# Tuning a minibinder against a Puniceicoccales phosphoribosyltransferase family protein

The target was a phosphoribosyltransferase family protein from Puniceicoccales. Its binding site combined one face of a helix with neighbouring strands and loops, placing acidic side chains beside a patch of hydrophobic ones.

Target sequence: MANQEYLTWEEFGSMLDTLTEGAREIHASHTIDRVVGISRGGLPIGVVLSHRLGVPFTPVEVKSYGEDRKQGDIQCDTPEEVLTRCKGHVLLVDDLADSGKTSDYLMSRLKALTQPEVTIATLYYKPTSIVRPQLYVKETSSWIIFPWEG

Starting binder, 92 residues: MKKRIRNVGKVLFRVGREGKAGQITAEQYNIRSMALYGYMENMFKNPEDSDEIKESMQKVLDAMLDYIKKPDEESGKELQKAIDELVELLSQ

Predicted structure:
């Protein structure tokens, strides 16, 4: 089903408040040492969660190459020095768990470097994703148009 | 791992008490309790665990859902029992 769903800034804020509630309980159970946001959609979410939890924030760029170069290839352009900061209990944040490939790739990279405990949080989760976030606000099968994309 | 399992339980019991006391909304209760469930579920994803440990882990997850659905004394005791049994197995 190829439905589209538009998310307003107000709805985004409400979903972020909800996500924060869950993230705080995980934090209370095992202190989150760092929020890692997956560029680009994870950056606005991650910055806010980092402030609300009072923990450091690391933006990470992970790209998926299209059909013109290598279909489905994933590369991380983030310098290894930055990735080595992602240790301890990491809250890995993205806007949507769609295929799950970017978070899966990043988890593999981090496992080889710092072996963090990774908790994944997203606003949306598609059940077709190879990675199920531990925390998400809403399950969807729709194409989500986020407010910064408009 | 054993300390984290016990901590999740303690935090979930607090969330349950707050929900029962009307101190948080139903939406807050749902996202907070399910975040703890999801965190615990992820902690249990180790393919090298024995079948006995995996079964005990599943009992904890099931008891968590029962408690989240109806946070009362009976379900709380069953969850604590499941947690204690798992922690004992992990200590061997």
């Amino acid at each position: 089903m190829a439905n589209q769903e538009y998310l307003t800034w107000e709805e985004f804020g409400s979903m972020l408040d909800t996500l924060t509630e869950g993230a705080r309980e995980i934090h209370a159970s095992h202190t989150i040492d760092r929020v890692v946001g997956i560029s680009r959609g994870g950056l606005p979410i991650g910055v806010v969660l980092s402030h609300r939890l009072g923990v450091p924030f690391t933006p990470v760029e992970v790209k998926s190459y299209g059909e013109d170069r290598k279909q489905g290839d994933i590369q991380c352009d983030t310098p290894e020095e930055v990735l080595t900061r992602c240790k301890g209990h990491v809250l890995l944040v993205d806007d949507l768990a769609d295929s799950g490939k970017t978070s899966d790739y990043l988890m593999s990279r981090l496992k080889a470097l710092t072996q963090p405990e990774v908790t994944i949080a997203t606003l949306y989760y598609k059940p077709t994703s190879i990675v199920r976030p531990q925390l998400y606000v809403k399950e969807t099968s729709s194409w989500i148009i986020f407010p910064w994309e408009g | 791992m054993k300390k984290r399992i016990r901590n999740v339980g303690k935090v979930l019991f607090r969330v349950g008490r707050e929900g029962k006391a009307g101190q948080i909304t139903a939406e807050q209760y749902n996202i907070r309790s399910m975040a703890l469930y999801g965190y615990m579920e992820n902690m249990f994803k180790n393919p090298e665990d024995s079948d006995e440990i995996k079964e005990s882990m599943q009992k904890v997850l099931d008891a968590m859902l029962d408690y989240i659905k109806k946070p009362d004394e009976e379900s709380g005791k069953e969850l604590q029992k499941a947690i204690d049994e798992l922690v004992e197995l992990l200590s061997q």

Every structure and outcome described here was computed, and none came from a binding experiment.

Two binder helices formed the starting interface. On the first, Arg4 and Arg14 made salt bridges to the target's Glu117 and Glu25, respectively, while Asn7 and Val11 met its Ser29. On the second, Ile31, Arg32, Ala35 and Leu36 lay along the target helix, Tyr39 hydrogen-bonded to the target's His30 and Glu117, and Asn42 reached its Gln134. Each variant was built on and compared with the best design so far, called the template.

## Asn7→Leu

Asn7→Leu, in the binder's first helix, was predicted to weaken binding. Asparagine had hydrogen-bonded to the backbone of the target's Ser29, whereas leucine could only rest against that residue. Losing the bond probably explained the result, even though binder Arg4 gained one to target His30.

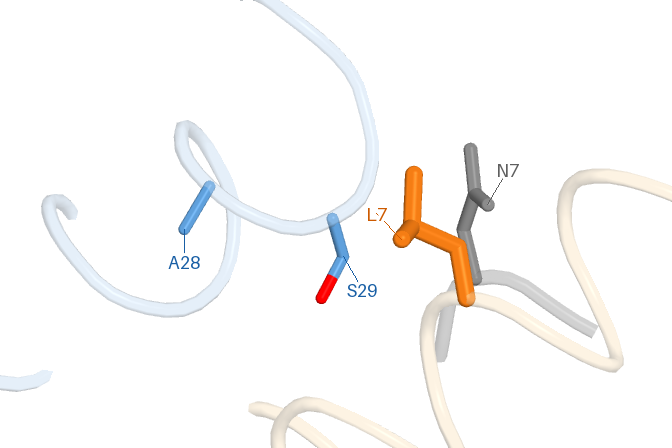
Asn7→Leu, with the old side chain in gray, the new one in orange, and target residues Ala28 and Ser29 in blue. In every panel, a dashed line is a polar contact in that particular model; a bond that most other predictions lack is treated as absent in the text.

## Ala35→Gln

With Ala35→Gln in the second helix, the modelled interaction got much weaker. Alanine's methyl group had sat against the target's Gly22 and Ile26, and with glutamine the binder could not be placed reliably. A glycine lets a neighbouring helix approach closely, so there may have been no room for a long, polar side chain.

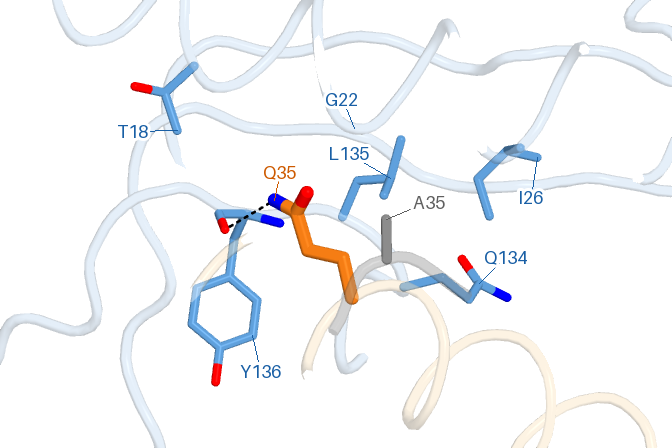
Ala35→Gln among target residues including Gly22, Ile26 and Leu135.

## Gln28→Asp

Gln28→Asp was expected to reduce affinity sharply. This second-helix glutamine had only grazed the target's Glu21, yet the variant had no convincing bound arrangement. Aspartate would put a negative charge near that glutamate, making repulsion a plausible cause.

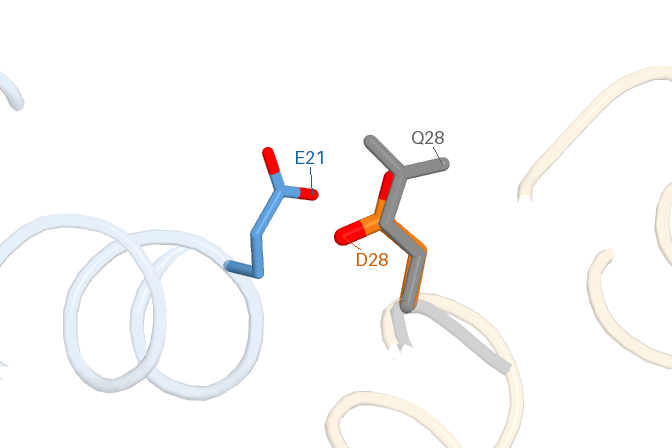
Gln28→Asp beside target Glu21, overlaid on the template's pose.

## Ala35→Met

The change Ala35→Met was predicted to diminish binding greatly. Alanine's fit against target Gly22 and Ile26 gave way to an uncertain placement of the binder. Since hydrophobic methionine fared like polar glutamine, size looked like the shared problem.

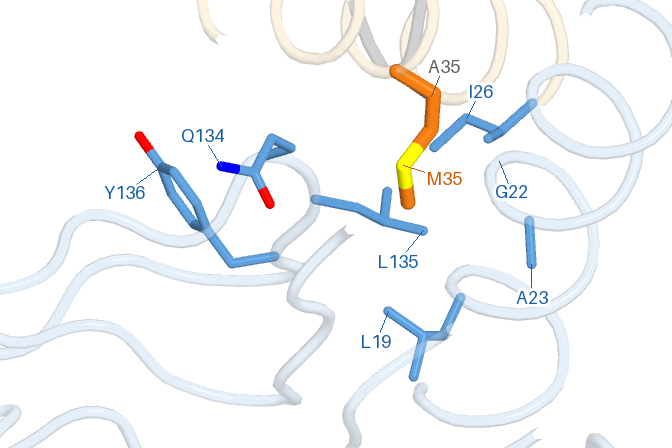
Ala35→Met laid onto the template's pose, near target Gly22, Ala23, Ile26 and Leu135.

## Val8→Leu

The modelled interaction became far weaker with Val8→Leu, in the first helix. Valine had made only glancing contact with the target's Ser29, and no dependable complex emerged with leucine. That sparse contact did not explain so large an effect.

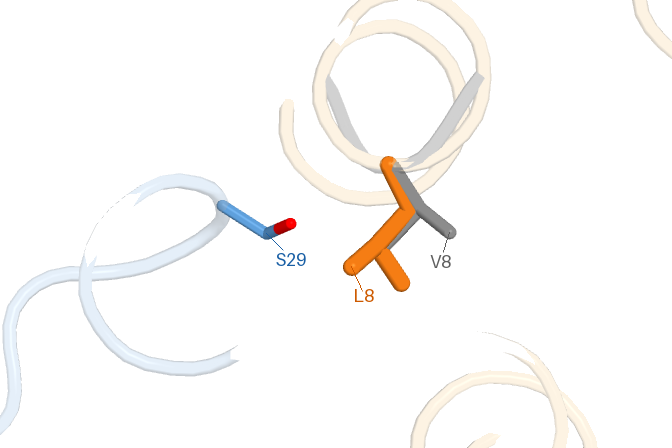
Val8→Leu and target Ser29, shown in the template's pose.

## Val15→Phe

Further along the first helix, Val15→Phe was predicted to weaken binding severely. Valine had leaned on the target's Glu25, while the variant's position on the target was unresolved. A bulky ring may have crowded this glutamate, which also paired with binder Arg14 and Arg32.

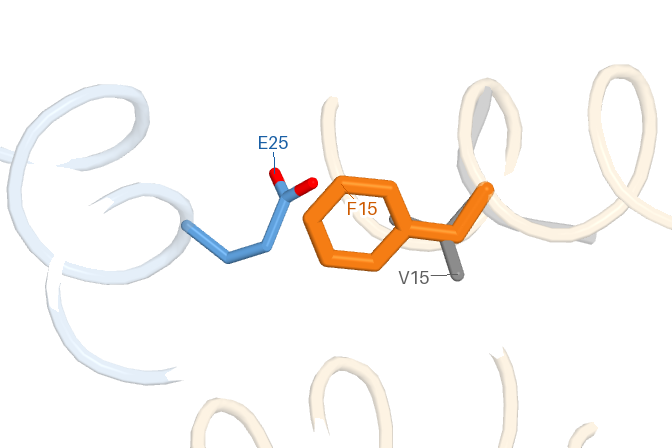
Val15→Phe next to target Glu25, superimposed on the template's pose.

## Leu36→Ile

Leu36→Ile, in the second helix, was expected to reduce affinity. Leucine had packed against the target's Glu25, but the variant docked differently, with isoleucine against the target's Trp9. Isoleucine is the same size as leucine but branches closer to the backbone, a shape that perhaps suited the original site less well.

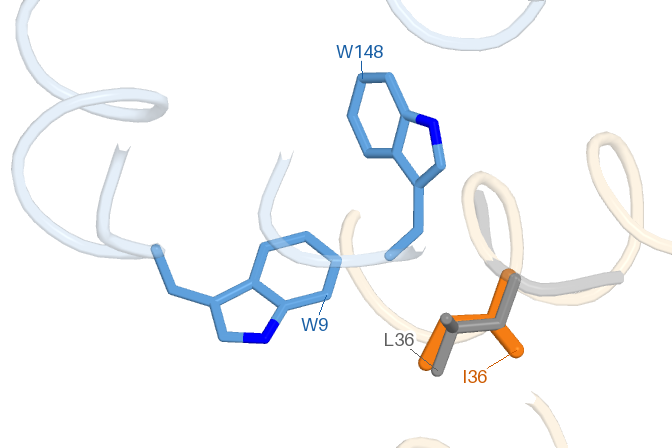
Leu36→Ile with target Trp9 and Trp148, the old binder laid onto the variant's pose.

## Glu27→Tyr

Glu27→Tyr made the modelled interaction much weaker. The second-helix glutamate had scarcely reached the target's Thr18, and the tyrosine variant yielded no trustworthy docking. Added bulk or lost charge could have mattered, but the contacts left the cause open.

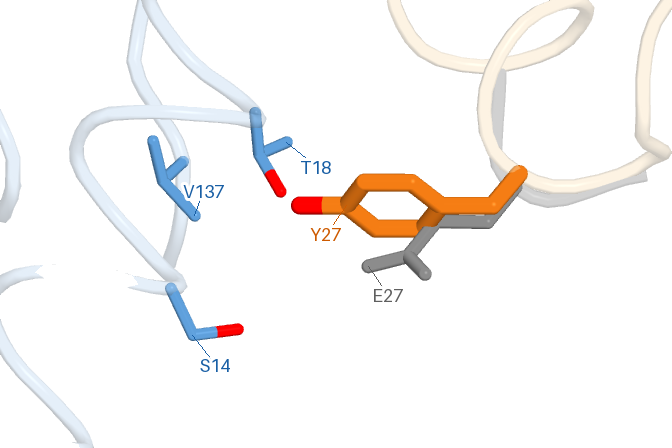
Glu27→Tyr in the template's pose, with target Ser14, Thr18 and Val137.

## Asn42→Tyr

Late in the second helix, Asn42→Tyr was predicted to diminish binding substantially. Asparagine had both touched and hydrogen-bonded to the target's Gln134. No clear binding mode emerged with tyrosine, whose ring was possibly too large to preserve that short-range polar contact.

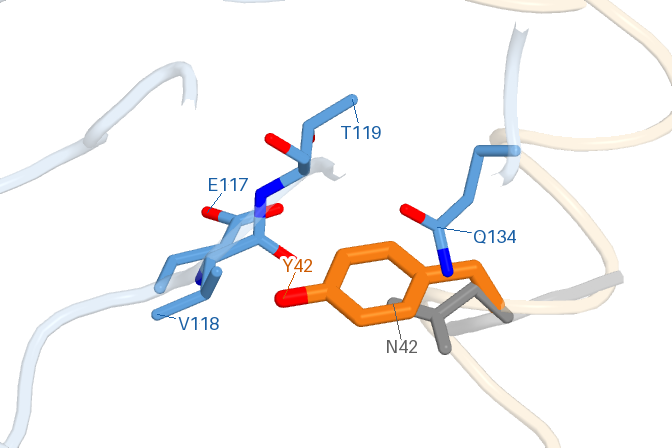
Asn42→Tyr overlaid on the template's pose, near target Glu117, Val118, Thr119 and Gln134.

## Gly38→Asn

Gly38→Asn, in the second helix, was predicted to strengthen binding greatly. Glycine had hardly touched the target's Gln134. Asparagine packed against it and hydrogen-bonded both to its backbone and to target Arg132. These new links to the target loop apparently outweighed the loss of packing between binder Tyr39 and target His30. This variant replaced the starting design as the template.

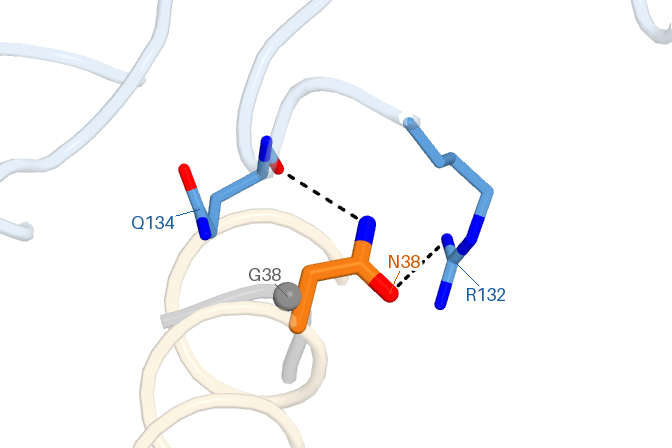
Gly38→Asn with target Arg132 and Gln134.

## Arg32→Pro

Arg32→Pro was expected to reduce affinity steeply. In the template, arginine had lain against the target's Glu21 and Glu25 and formed salt bridges with both. The variant could not be docked with confidence. Proline removed the positive charge and, lacking a backbone amide hydrogen, may also have distorted the second helix.

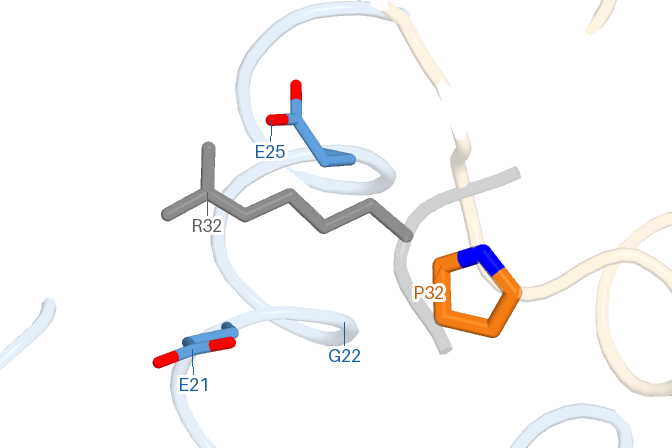
Arg32→Pro placed in the template's pose, opposite target Glu21, Gly22 and Glu25.

## Asn42→Ser

Asn42→Ser left predicted binding essentially unchanged. Serine kept both the hydrogen bond and the packing with target Gln134, while binder Tyr39 traded its hydrogen bond to target His30 for a packing contact. Set beside the tyrosine result, this suggested that a small polar side chain was enough here. The template retained Asn42.

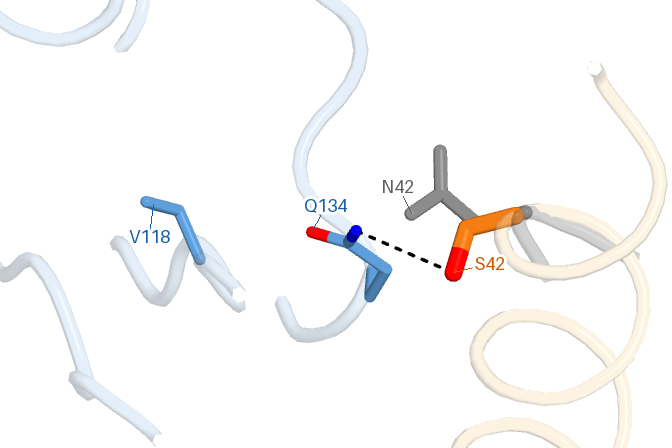
Asn42→Ser alongside target Val118 and Gln134.

## Ile31→Phe

The second-helix change Ile31→Phe was predicted to boost binding. Isoleucine had contacted the target's Thr18 and Leu135; phenylalanine kept both and also reached Leu19, Gly22 and Tyr136. The broad ring probably covered this largely hydrophobic patch more fully, although binder Ala35 lost contact with target Ile26. Phe31 joined Asn38 in the template.

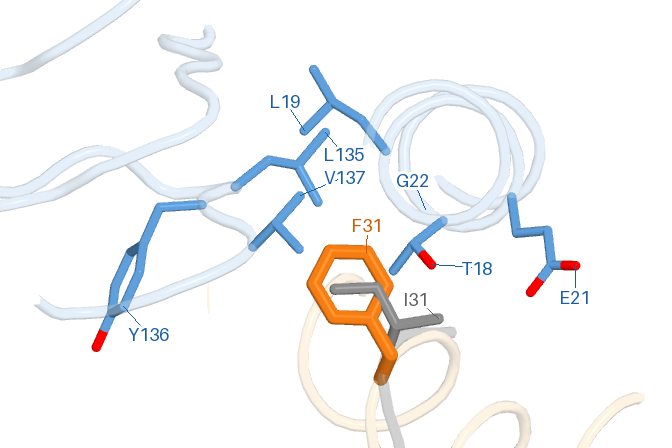
Ile31→Phe amid target residues including Thr18, Leu19, Gly22, Leu135 and Tyr136.

## Arg32→Glu

With Arg32→Glu, the modelled interaction got far weaker. Arginine had rested on the target's Glu21 and Glu25, forming a salt bridge with the latter, and the variant had no reliable placement. Glutamate was probably repelled by that acidic pair. Because it suits helices far better than proline does, the two results together pointed to a need for arginine's charge and reach.

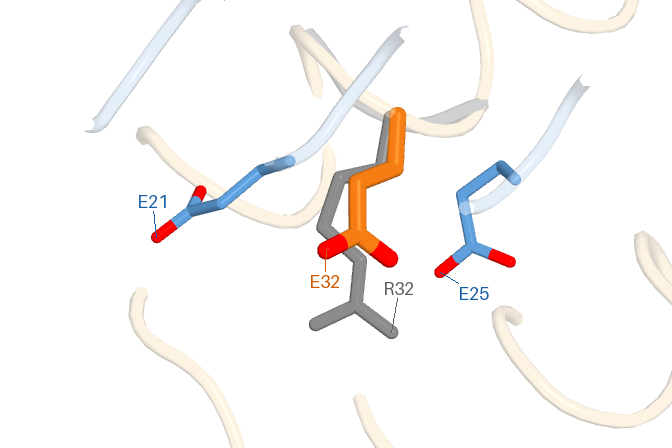
Arg32→Glu facing target Glu21 and Glu25, superimposed on the template's pose.

## Arg14→Thr

In the first helix, Arg14→Thr was predicted to weaken binding. Arginine's salt bridge to the target's Glu25 disappeared, and the short, neutral threonine made no consistent contact. Binder Val15 also lost its packing against Glu25, suggesting that the bridge had helped hold this stretch against the target.

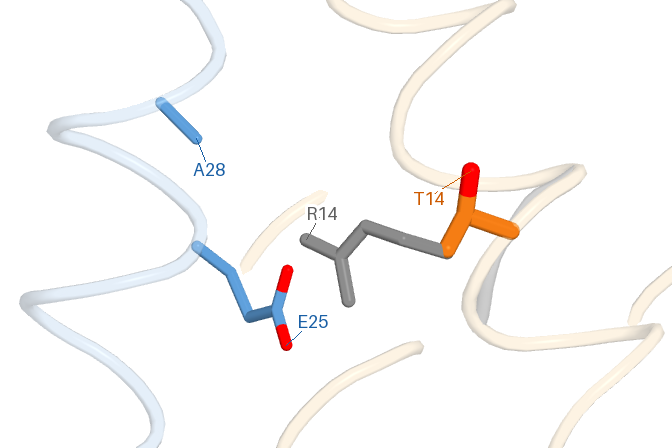
Arg14→Thr near target Glu25 and Ala28.

## The final design: Ile31→Phe + Gly38→Asn

The best design carried Ile31→Phe + Gly38→Asn, which together were expected to enhance affinity greatly over the start.

Final sequence: MKKRIRNVGKVLFRVGREGKAGQITAEQYNFRSMALYNYMENMFKNPEDSDEIKESMQKVLDAMLDYIKKPDEESGKELQKAIDELVELLSQ

Its interface was predicted with confidence. Binder Asn38 kept its hydrogen bond to the backbone of target Gln134, but target Arg132 now formed a salt bridge with binder Glu41, with the like charge of binder Lys45 close by. Binder Gln28 hydrogen-bonded to target Glu21.

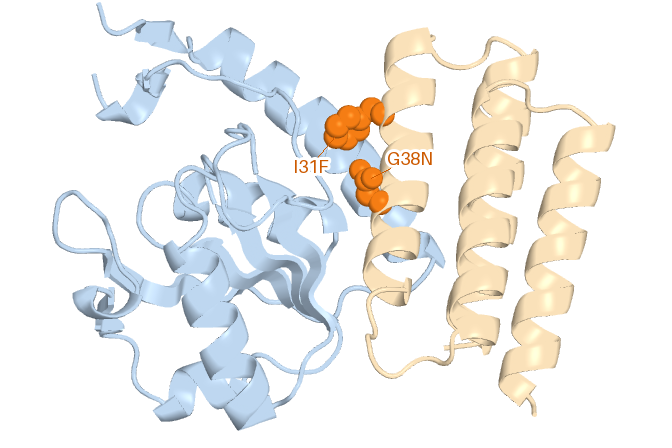
The whole final complex, with the target in pale blue, the binder in pale orange, and the side chains from Ile31→Phe + Gly38→Asn as orange spheres.

## What this target wants from a binder

The predictions favored a second helix with an aromatic ring at position 31 for the patch around target Leu19 and Leu135, and a small side chain at 35 opposite target Gly22. Toward target Gln134, they favored compact hydrogen-bonding residues: asparagine at 38, and asparagine or serine at 42. Arginines at 14 and 32 suited the acidic target helix, and Asn7 suited the backbone of target Ser29. Binder Arg4 and Tyr39 also engaged the target, at His30 and Glu117, although neither was varied.

The predictions disfavored acidic residues at binder positions 28 and 32, proline at 32, and the larger side chains tried at 8, 15, 27, 35 and 42. Even exchanging leucine for isoleucine at 36 carried a predicted cost, so shape appeared to matter alongside size and charge.